# Reading a nanobody interface with glycine cleavage H protein, swap by swap

The target is a bacterial glycine cleavage system H protein: MSNPSNLRYAPTHEWAKQDGDVVTIGVTAFAIEQLTEPTYLELPTVGAELKAGDKFGIIESYKSTSDLYSPVAGTVIERNEPLVDDGPTKRKGDPKPVNDDAFGAGWMVKIKLAPGATLEHLLTAAQYDQQLASEGH

The starting binder is a 119-residue nanobody: QVQLVESGGGLVQAGGTLKLSCAASGSDSRVIEAAWYRQAPGKQRELVASITDSGSTNYADSVKGRFTISKDNAENTLYLRMNSLKPEDTAVYYCKAIYVKDGGWYEYWGQGTQVTVSS

Folding the sequences together gives this model.
Amino acid sequence: MSNPSNLRYAPTHEWAKQDGDVVTIGVTAFAIEQLTEPTYLELPTVGAELKAGDKFGIIESYKSTSDLYSPVAGTVIERNEPLVDDGPTKRKGDPKPVNDDAFGAGWMVKIKLAPGATLEHLLTAAQYDQQLASEGH
Amino acid sequence: QVQLVESGGGLVQAGGTLKLSCAASGSDSRVIEAAWYRQAPGKQRELVASITDSGSTNYADSVKGRFTISKDNAENTLYLRMNSLKPEDTAVYYCKAIYVKDGGWYEYWGQGTQVTVSS
């Protein structure tokens, strides 16, 4: 599975796609391969303010549970609502797109970057691939 | 800059127990994810166990039920308690940690500690 070159990556396996001052965030296909098919996803409310490295959610499978960390500082302006439970309507979330299309339909949140925030602290695809190789992959 | 130092390795008979420690020095940074890896001669490094900032743990199938990862945030120390050791567990064990400092993410590895399990 190749990691798209137009994204930036956190060492904890989140990807970030920048479009101006808006950054879309999800997890890599590698992360899902390790976790196995997700069964539950918890995401922050729209309006939540995050620093780089803040836990913003939880992803679970039958095998394991993992924390999600924000690659960037900013404010959550959008969530991929079908992925998560909706308490008011009691609809169960369906995280299947995270499994099936991690870099596309599996996106999780959109962050409006804090003033002065950049993605320069994040890994390029080549650097992320190098990290995975050092871990035996 | 952070240095990770493993200790607690050694020679043990099959069925025995060891407790590995990984002490962090040189940083007041928050560890957000930590793990133990191992590498046997002629094999690739493999994940043994990991622990997240919230305390969620994951284990390789080969060690599940026998090994326990834990951390002591006050002492900046990661542990791996290994019970019911088998010759197949013989390897150099490495700790890894991901730290967040000043908006940056940093990955550090220890130099490793040898674990040898005799039959």
């Amino acid at each position: 599975m190749s990691n798209p070159s137009n994204l930036r990556y956190a060492p904890t396996h989140e990807w970030a796609k920048q479009d101006g001052d808006v950054v879309t965030i999800g997890v890599t296909a590698f992360a899902i391969e390790q976790l196995t098919e997700p069964t539950y996803l918890e995401l922050p409310t729209v309006g939540a303010e995050l620093k780089a490295g803040d836990k913003f959610g939880i992803i679970e499978s039958y095998k394991s549970t993992s924390d999600l960390y924000s690659p960037v500082a900013g404010t959550v302006i959008e969530r991929n609502e079908p992925l998560v439970d909706d308490g008011p309507t009691k609809r169960k979330g369906d995280p299947k797109p995270v499994n099936d299309d991690a870099f596309g339909a599996g996106w999780m949140v959109k962050i409006k970057l804090a003033p002065g925030a950049t993605l320069e602290h994040l890994l390029t695809a080549a650097q992320y691939d190098q990290q995975l190789a050092s871990e035996g992959h | 800059q952070v240095q990770l130092v493993e200790s607690g390795g050694g020679l043990v008979q099959a069925g025995g127990t060891l407790k590995l420690s990984c002490a962090a020095s040189g940083s007041d940074s928050r560890v957000i994810e930590a793990a133990w890896y191992r590498q046997a001669p002629g094999k690739q490094r493999e994940l043994v166990a990991s622990i997240t900032d919230s305390g969620s743990t994951n284990y390789a199938d080969s060690v599940k039920g026998r090994f326990t990862i834990s951390k002591d945030n006050a002492e900046n120390t990661l542990y791996l308690r290994m019970n019911s050791l088998k010759p197949e567990d013989t390897a150099v064990y490495y700790c890894k940690a991901i730290y967040v400092k000043d908006g940056g993410w940093y990955e550090y590895w220890g130099q490793g500690t040898q674990v040898t399990v005799s039959s």

The site on the target includes strand residues A10, T65 to D67 and Y69, along with helix residues Q131, S134 and E135. Loops supply P11, T12, A52 to K55, K63, S64, S70, P71, H121, L122 and G136. Numbering runs sequentially along each chain, with no antibody scheme, and CDR1 to CDR3 are the nanobody's binding loops.

All structures and outcomes here are model predictions, so experiments might tell a different story. Each candidate makes one swap in the running best, which begins as the starting binder.

## T52S

Problem: Would T52S, in CDR2, make predicted binding better or worse?

Solution: Neither, and T52 stays. The binder's threonine hydrogen-bonds to target D67 and packs against it. Serine gives up the packing but keeps the bond, suggesting that the hydroxyl matters more than the methyl group.

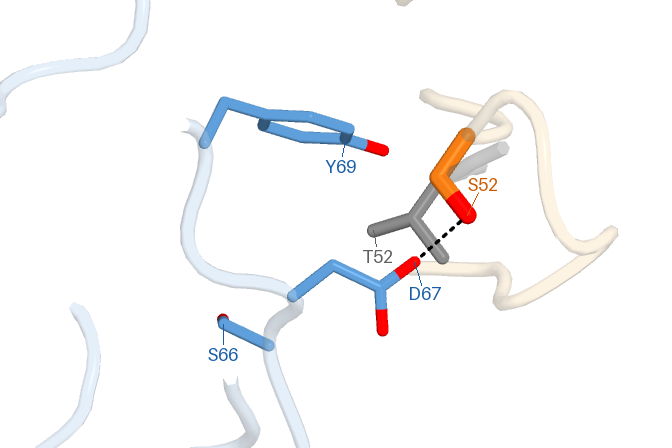
T52S beside target S66, D67 and Y69, with the old side chain gray, the new one orange and target residues blue. The close-ups each come from a single predicted structure, whose polar contacts are dashed; only those that persist from model to model count as bonds in the text.

## S54K

Problem: S54K in CDR2: keep or toss?

Solution: Toss; predicted binding worsens. Binder S54 hydrogen-bonds to target D67, with both backbone and side-chain bonding involved. Lysine might seem a natural partner for an aspartate, but this candidate has no reliable pose. A long side chain probably cannot reproduce serine's close-range geometry.

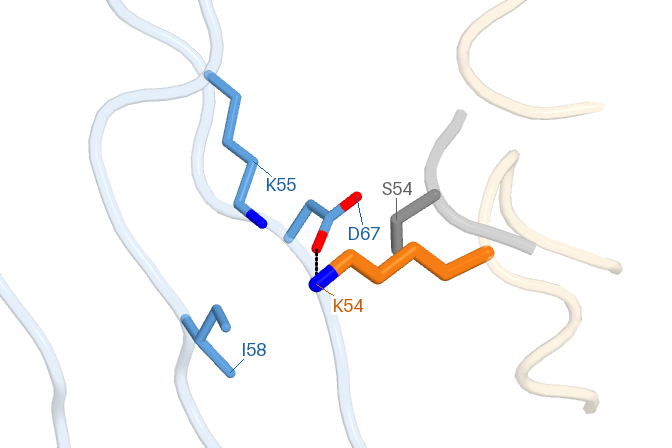
S54K with target K55, I58 and D67.

## I32L

Problem: Does I32L, in CDR1, help, hurt or leave binding alone?

Solution: It helps in the model, and L32 joins the running best. Isoleucine packs against target T12 and Y69 and makes a backbone hydrogen bond with Y69. Leucine keeps all this and also reaches target G53. The two are the same size, so branching farther from the backbone likely gives the better fit.

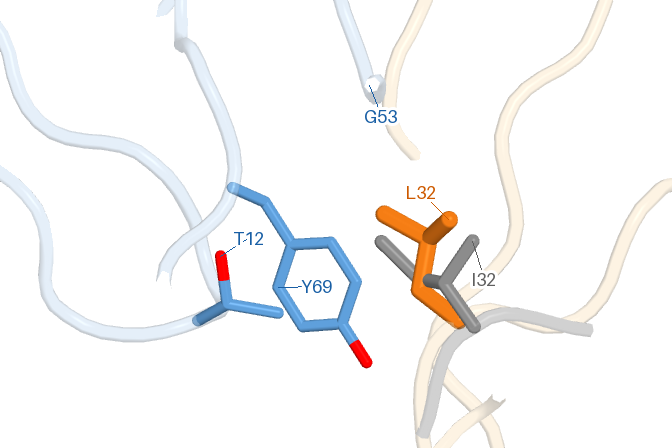
I32L with target T12, G53 and Y69.

## I98S

Problem: With I98S in CDR3, would the complex be more or less stable?

Solution: Much less stable, by prediction. Binder I98 rests against target P11 and T12, and with serine the model finds no convincing pose. A small polar group is probably a poor cover for the proline ring and threonine methyl.

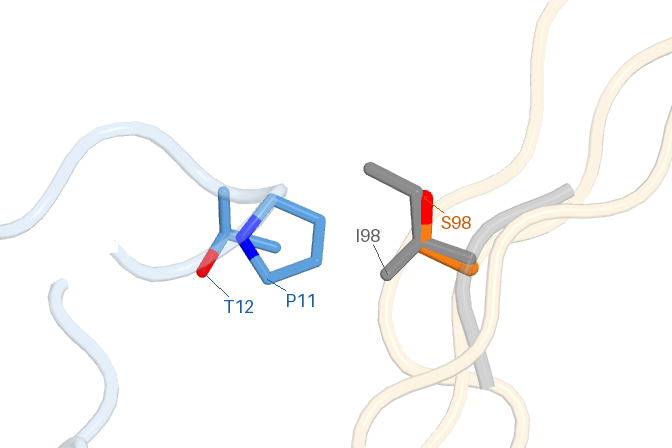
I98S with target P11 and T12.

## W105T

Problem: True or false: W105T, in CDR3, changes binding very little.

Solution: False; predicted binding deteriorates sharply. Binder W105 spreads across target A10, P11, T12, G53, Y69, S70 and P71. The threonine candidate cannot be placed with confidence, presumably because so short a side chain leaves that broad patch unfilled.

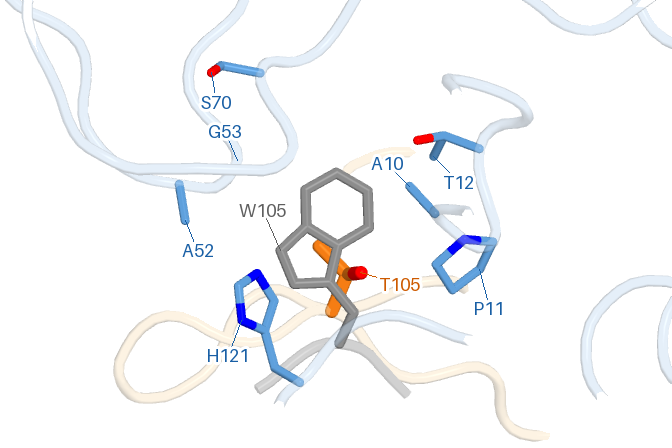
W105T with target A10, P11, T12, A52, G53, S70 and H121.

## G103L

Problem: Hypothetically, would G103L in CDR3 make the binder worse or better?

Solution: Far worse, the model predicts. Binder G103 only grazes target H121, and leucine yields no dependable pose, so the contacts do not explain the loss. One possibility is that the loop needs a backbone shape that glycine adopts easily.

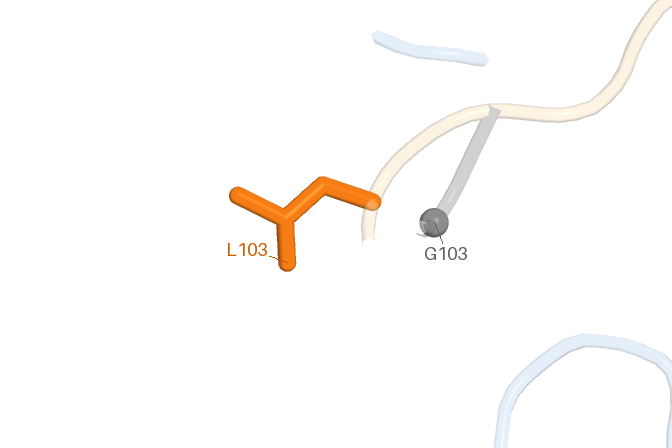
G103L, with no target residue near enough to be drawn.

## R30Y

Problem: Is R30Y, in CDR1, one to keep or toss?

Solution: Toss; computed binding declines. Binder R30 hydrogen-bonds to the backbone of target G53, while the tyrosine candidate's pose is uncertain. Arginine's flexible reach and hydrogen-bond donors may suit that backbone better than a rigid ring does.

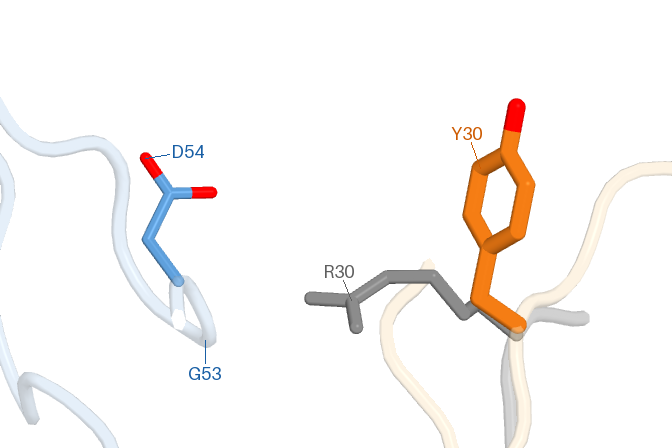
R30Y with target G53 and D54.

## T52A

Problem: Rate T52A in CDR2: helpful, harmful or neutral?

Solution: Harmful to predicted binding. Alanine cannot make the side-chain hydrogen bond that binder T52 offers target D67, and no trustworthy pose emerges. Since serine is tolerated, the missing hydroxyl is the likely cause.

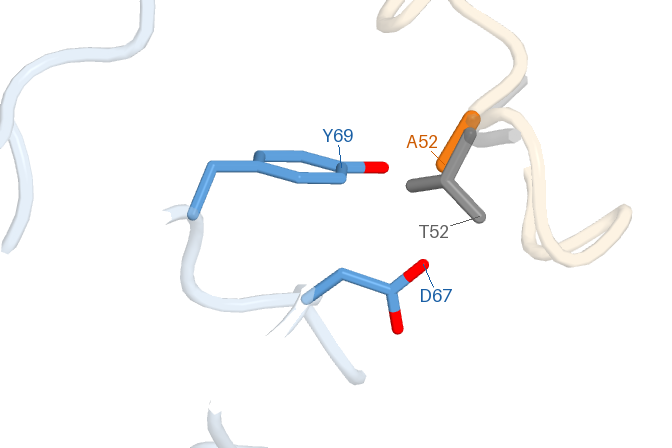
T52A with target D67 and Y69.

## E107I

Problem: If E107I went into CDR3, would the complex gain or lose stability?

Solution: It is predicted to gain a great deal, and I107 enters the running best. Binder E107 packs against and hydrogen-bonds to target Q131, but also holds its negative charge near target E135. Isoleucine removes that charge and packs against both Q131 and P11.

The hydrogen bond goes, as does binder W105's contact with target Y69. Less repulsion and new nonpolar packing plausibly outweigh those losses, though this swap cannot separate the two effects.

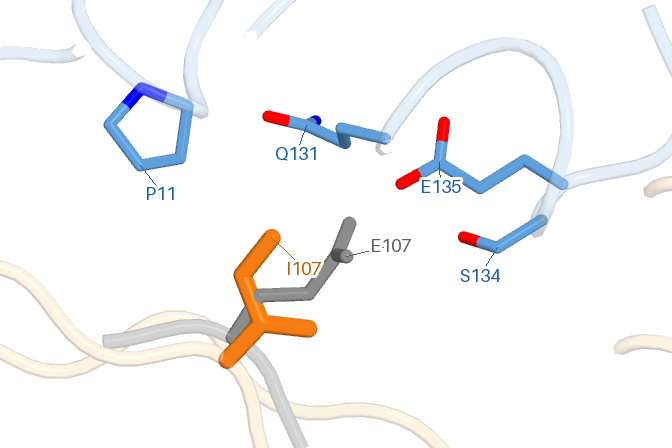
E107I with target P11, Q131, S134 and E135.

## L32E

Problem: True or false: L32E, in CDR1, makes little difference to binding.

Solution: False; modelled binding falls steeply. Binder L32 nestles among target T12, G53 and Y69, whereas glutamate leaves the pose unresolved. Burying a charge there, with no positive partner among those residues, is probably costly.

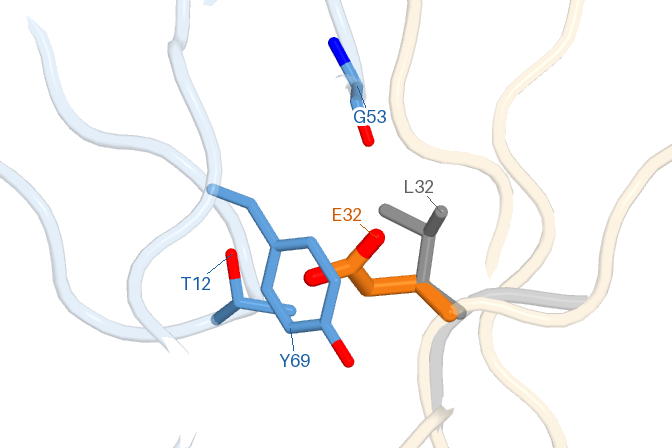
L32E laid onto the earlier design's pose, with target T12, G53 and Y69.

## S54E

Problem: Would S54E in CDR2 make this nanobody worse or better at binding?

Solution: Much worse, according to the model. Glutamate abandons serine's hydrogen bonds to target D67 and packs against target K55 instead. Binder E33 also loses its packing on target T12 and Y69, and binder D53 its packing on Y69. Repulsion from D67 may contribute, but lysine also fares poorly here, so the shared problem seems to be replacing a compact hydrogen-bonding residue with a long one.

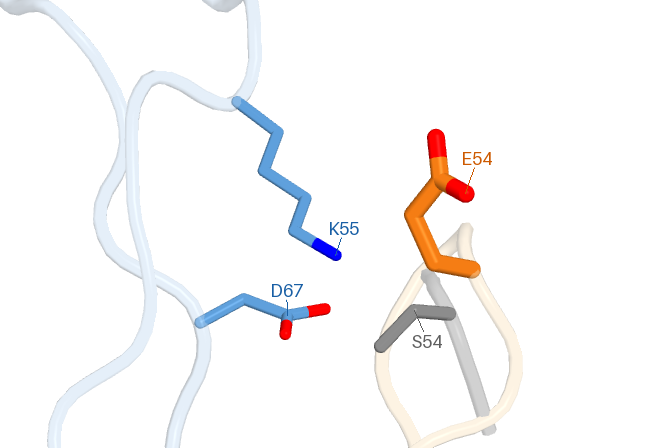
S54E with target K55 and D67.

## T52K

Problem: T52K in CDR2: keep or toss, binding-wise?

Solution: Toss; binding is expected to weaken. Lysine packs against target S66 and D67, but loses threonine's hydrogen bond to D67 and forms no salt bridge. Binder E33 again loses its packing on target T12 and Y69, and binder D53 on Y69. Taken with serine and alanine, this points to a need for a short hydroxyl-bearing side chain.

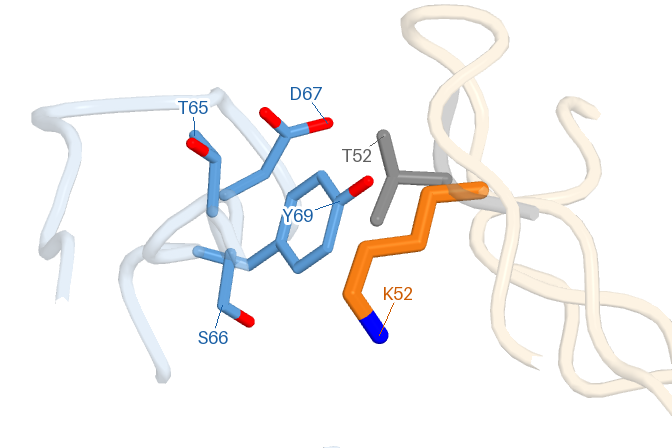
T52K with target T65, S66, D67 and Y69.

## W105F

Problem: Rate W105F in CDR3: helps, hurts or neutral?

Solution: It helps predicted binding greatly, and the running best takes on F105. At this stage, tryptophan touches target A10, P11, T12, G53, S70, P71 and H121. Phenylalanine keeps P11, G53, P71 and H121, and trades the rest for target A52 and L122. The smaller ring may seat better in this largely nonpolar patch while still supplying the bulk that threonine lacks.

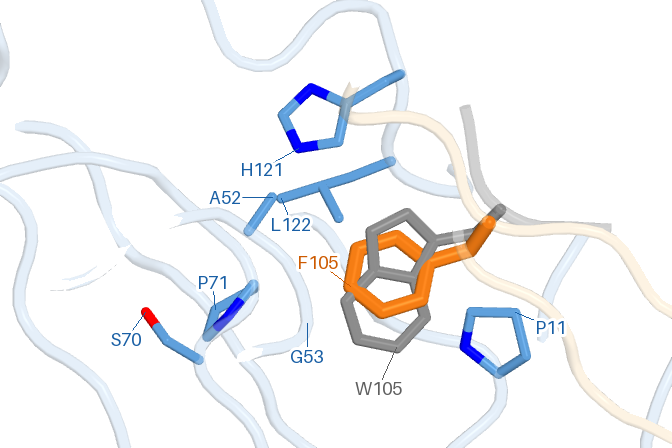
W105F with target P11, A52, G53, S70, P71, H121 and L122.

## S56N

Problem: Would S56N, in CDR2, leave the complex more or less stable?

Solution: About equally stable in the model, so S56 stays. Serine and asparagine both pack against target T65. Binder S54 picks up a hydrogen bond to target K55, with no clear benefit. Either small polar residue seems adequate here.

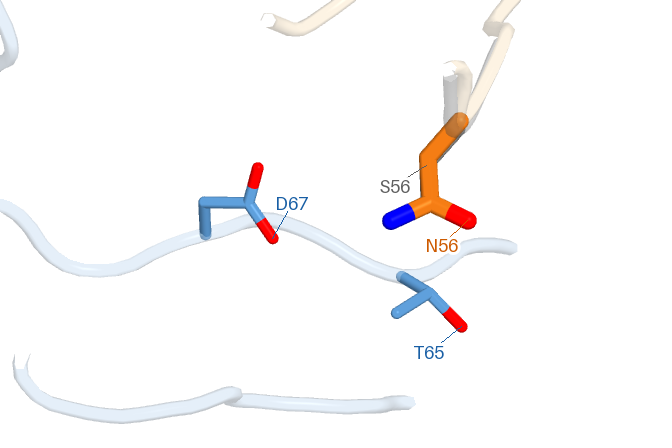
S56N with target T65 and D67.

## I107G

Problem: True or false: next to the running best, I107G in CDR3 hardly changes binding.

Solution: False; predicted binding drops heavily. Isoleucine's packing on target P11 and Q131 disappears, and glycine holds no lasting contact. Binder K96 also stops packing against target E135. Glycine is uncharged too, so isoleucine's value probably goes beyond removing a charge, although extra backbone flexibility could add to the loss.

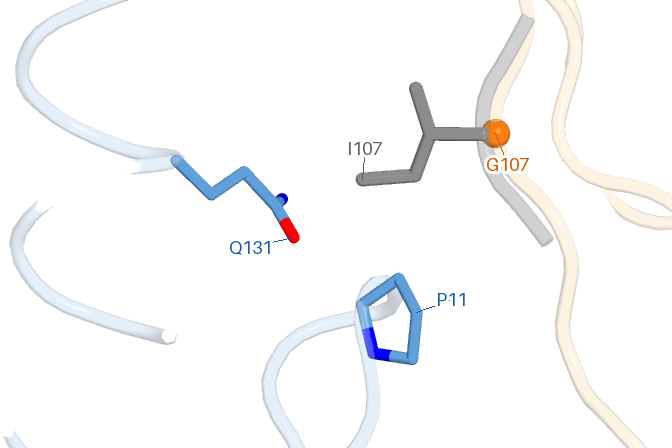
I107G with target P11 and Q131.

## L32F

Problem: Hypothetically, would L32F in CDR1 improve or worsen binding?

Solution: It worsens predicted binding considerably. Leucine fits against target T12, G53 and Y69, but the phenylalanine candidate settles into no credible pose. The ring may be too large or rigid. Across the residues tried here, a medium-sized aliphatic chain appears to suit best.

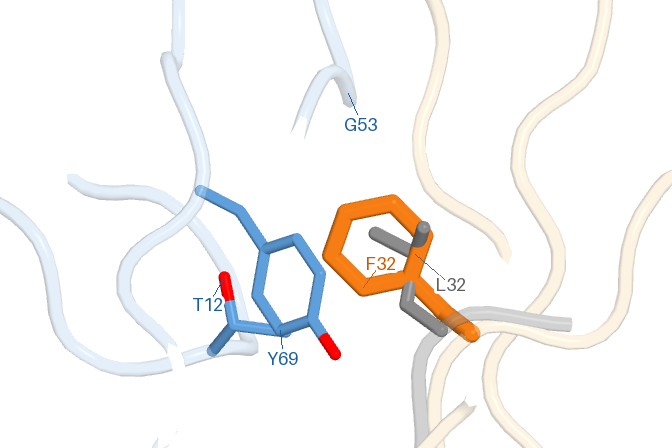
L32F with target T12, G53 and Y69.

## E33D

Problem: Keep or toss E33D, in CDR1?

Solution: Either, as computed binding is about the same; E33 stays. Glutamate packs against target T12 and Y69, while the shorter aspartate lets go of T12 and adds a hydrogen bond to Y69. Binder D53 gains a backbone hydrogen bond with target D67, and binder S54 a hydrogen bond with target K55. Meanwhile, binder L32 loses its packing on target G53 and its backbone bond with Y69. The gains and losses appear to cancel.

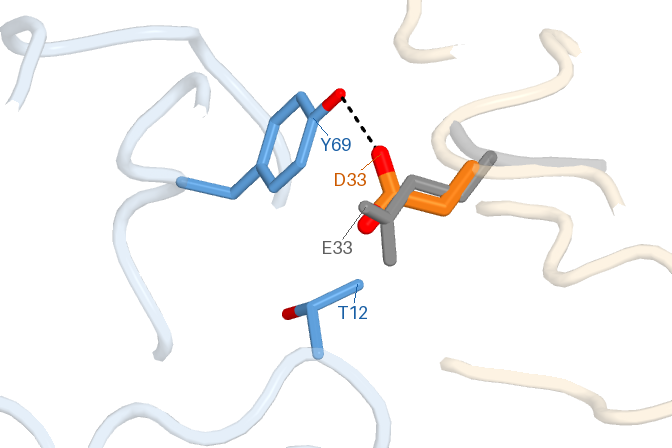
E33D with target T12 and Y69.

## The final design

The best design overall carries I32L+W105F+E107I. It is predicted to bind far better than the starting nanobody, with a confidently modelled interface.

Its sequence is: QVQLVESGGGLVQAGGTLKLSCAASGSDSRVLEAAWYRQAPGKQRELVASITDSGSTNYADSVKGRFTISKDNAENTLYLRMNSLKPEDTAVYYCKAIYVKDGGFYIYWGQGTQVTVSS

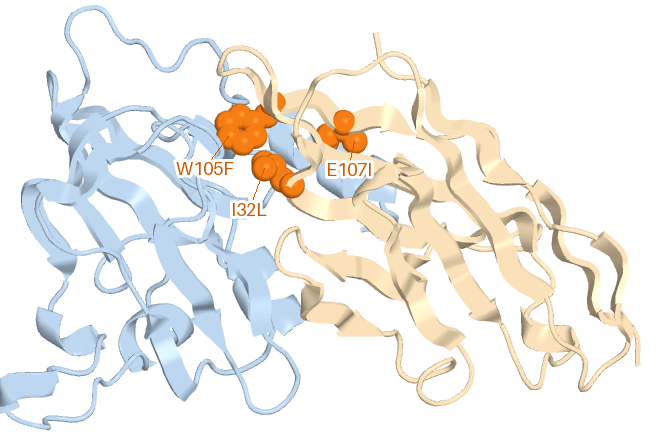
The whole final complex, with the target pale blue, the binder pale orange and side chains that differ from the start as orange spheres.

## What this target wants from a binder

The predictions favor well-fitted nonpolar side chains around target P11, T12 and G53. On the binder, that means leucine at 32, isoleucine at 98 and 107, and phenylalanine at 105, whose ring extends to target P71, H121 and L122. Size matters in both directions: the model disfavors phenylalanine at 32 as well as small replacements at 98, 105 and 107.

At target D67, the predictions favor short hydroxyl side chains: threonine or serine at binder position 52, and serine at 54. They also favor keeping binder R30, which reaches the target's G53 backbone, and G103. Binder positions 33 and 56 tolerate the conservative swaps tried.

Near the target's helix, binder K96 forms a salt bridge with E135, framework Y37 and W109 pack against that same glutamate, and framework R45 hydrogen-bonds to the backbone of target S134. No candidate alters these binder residues, so their importance is untested.

The model argues against glutamate at binder positions 32 and 107, and against long charged side chains beside target D67. Even lysine, with its complementary charge, is predicted to do worse there than a well-placed hydroxyl.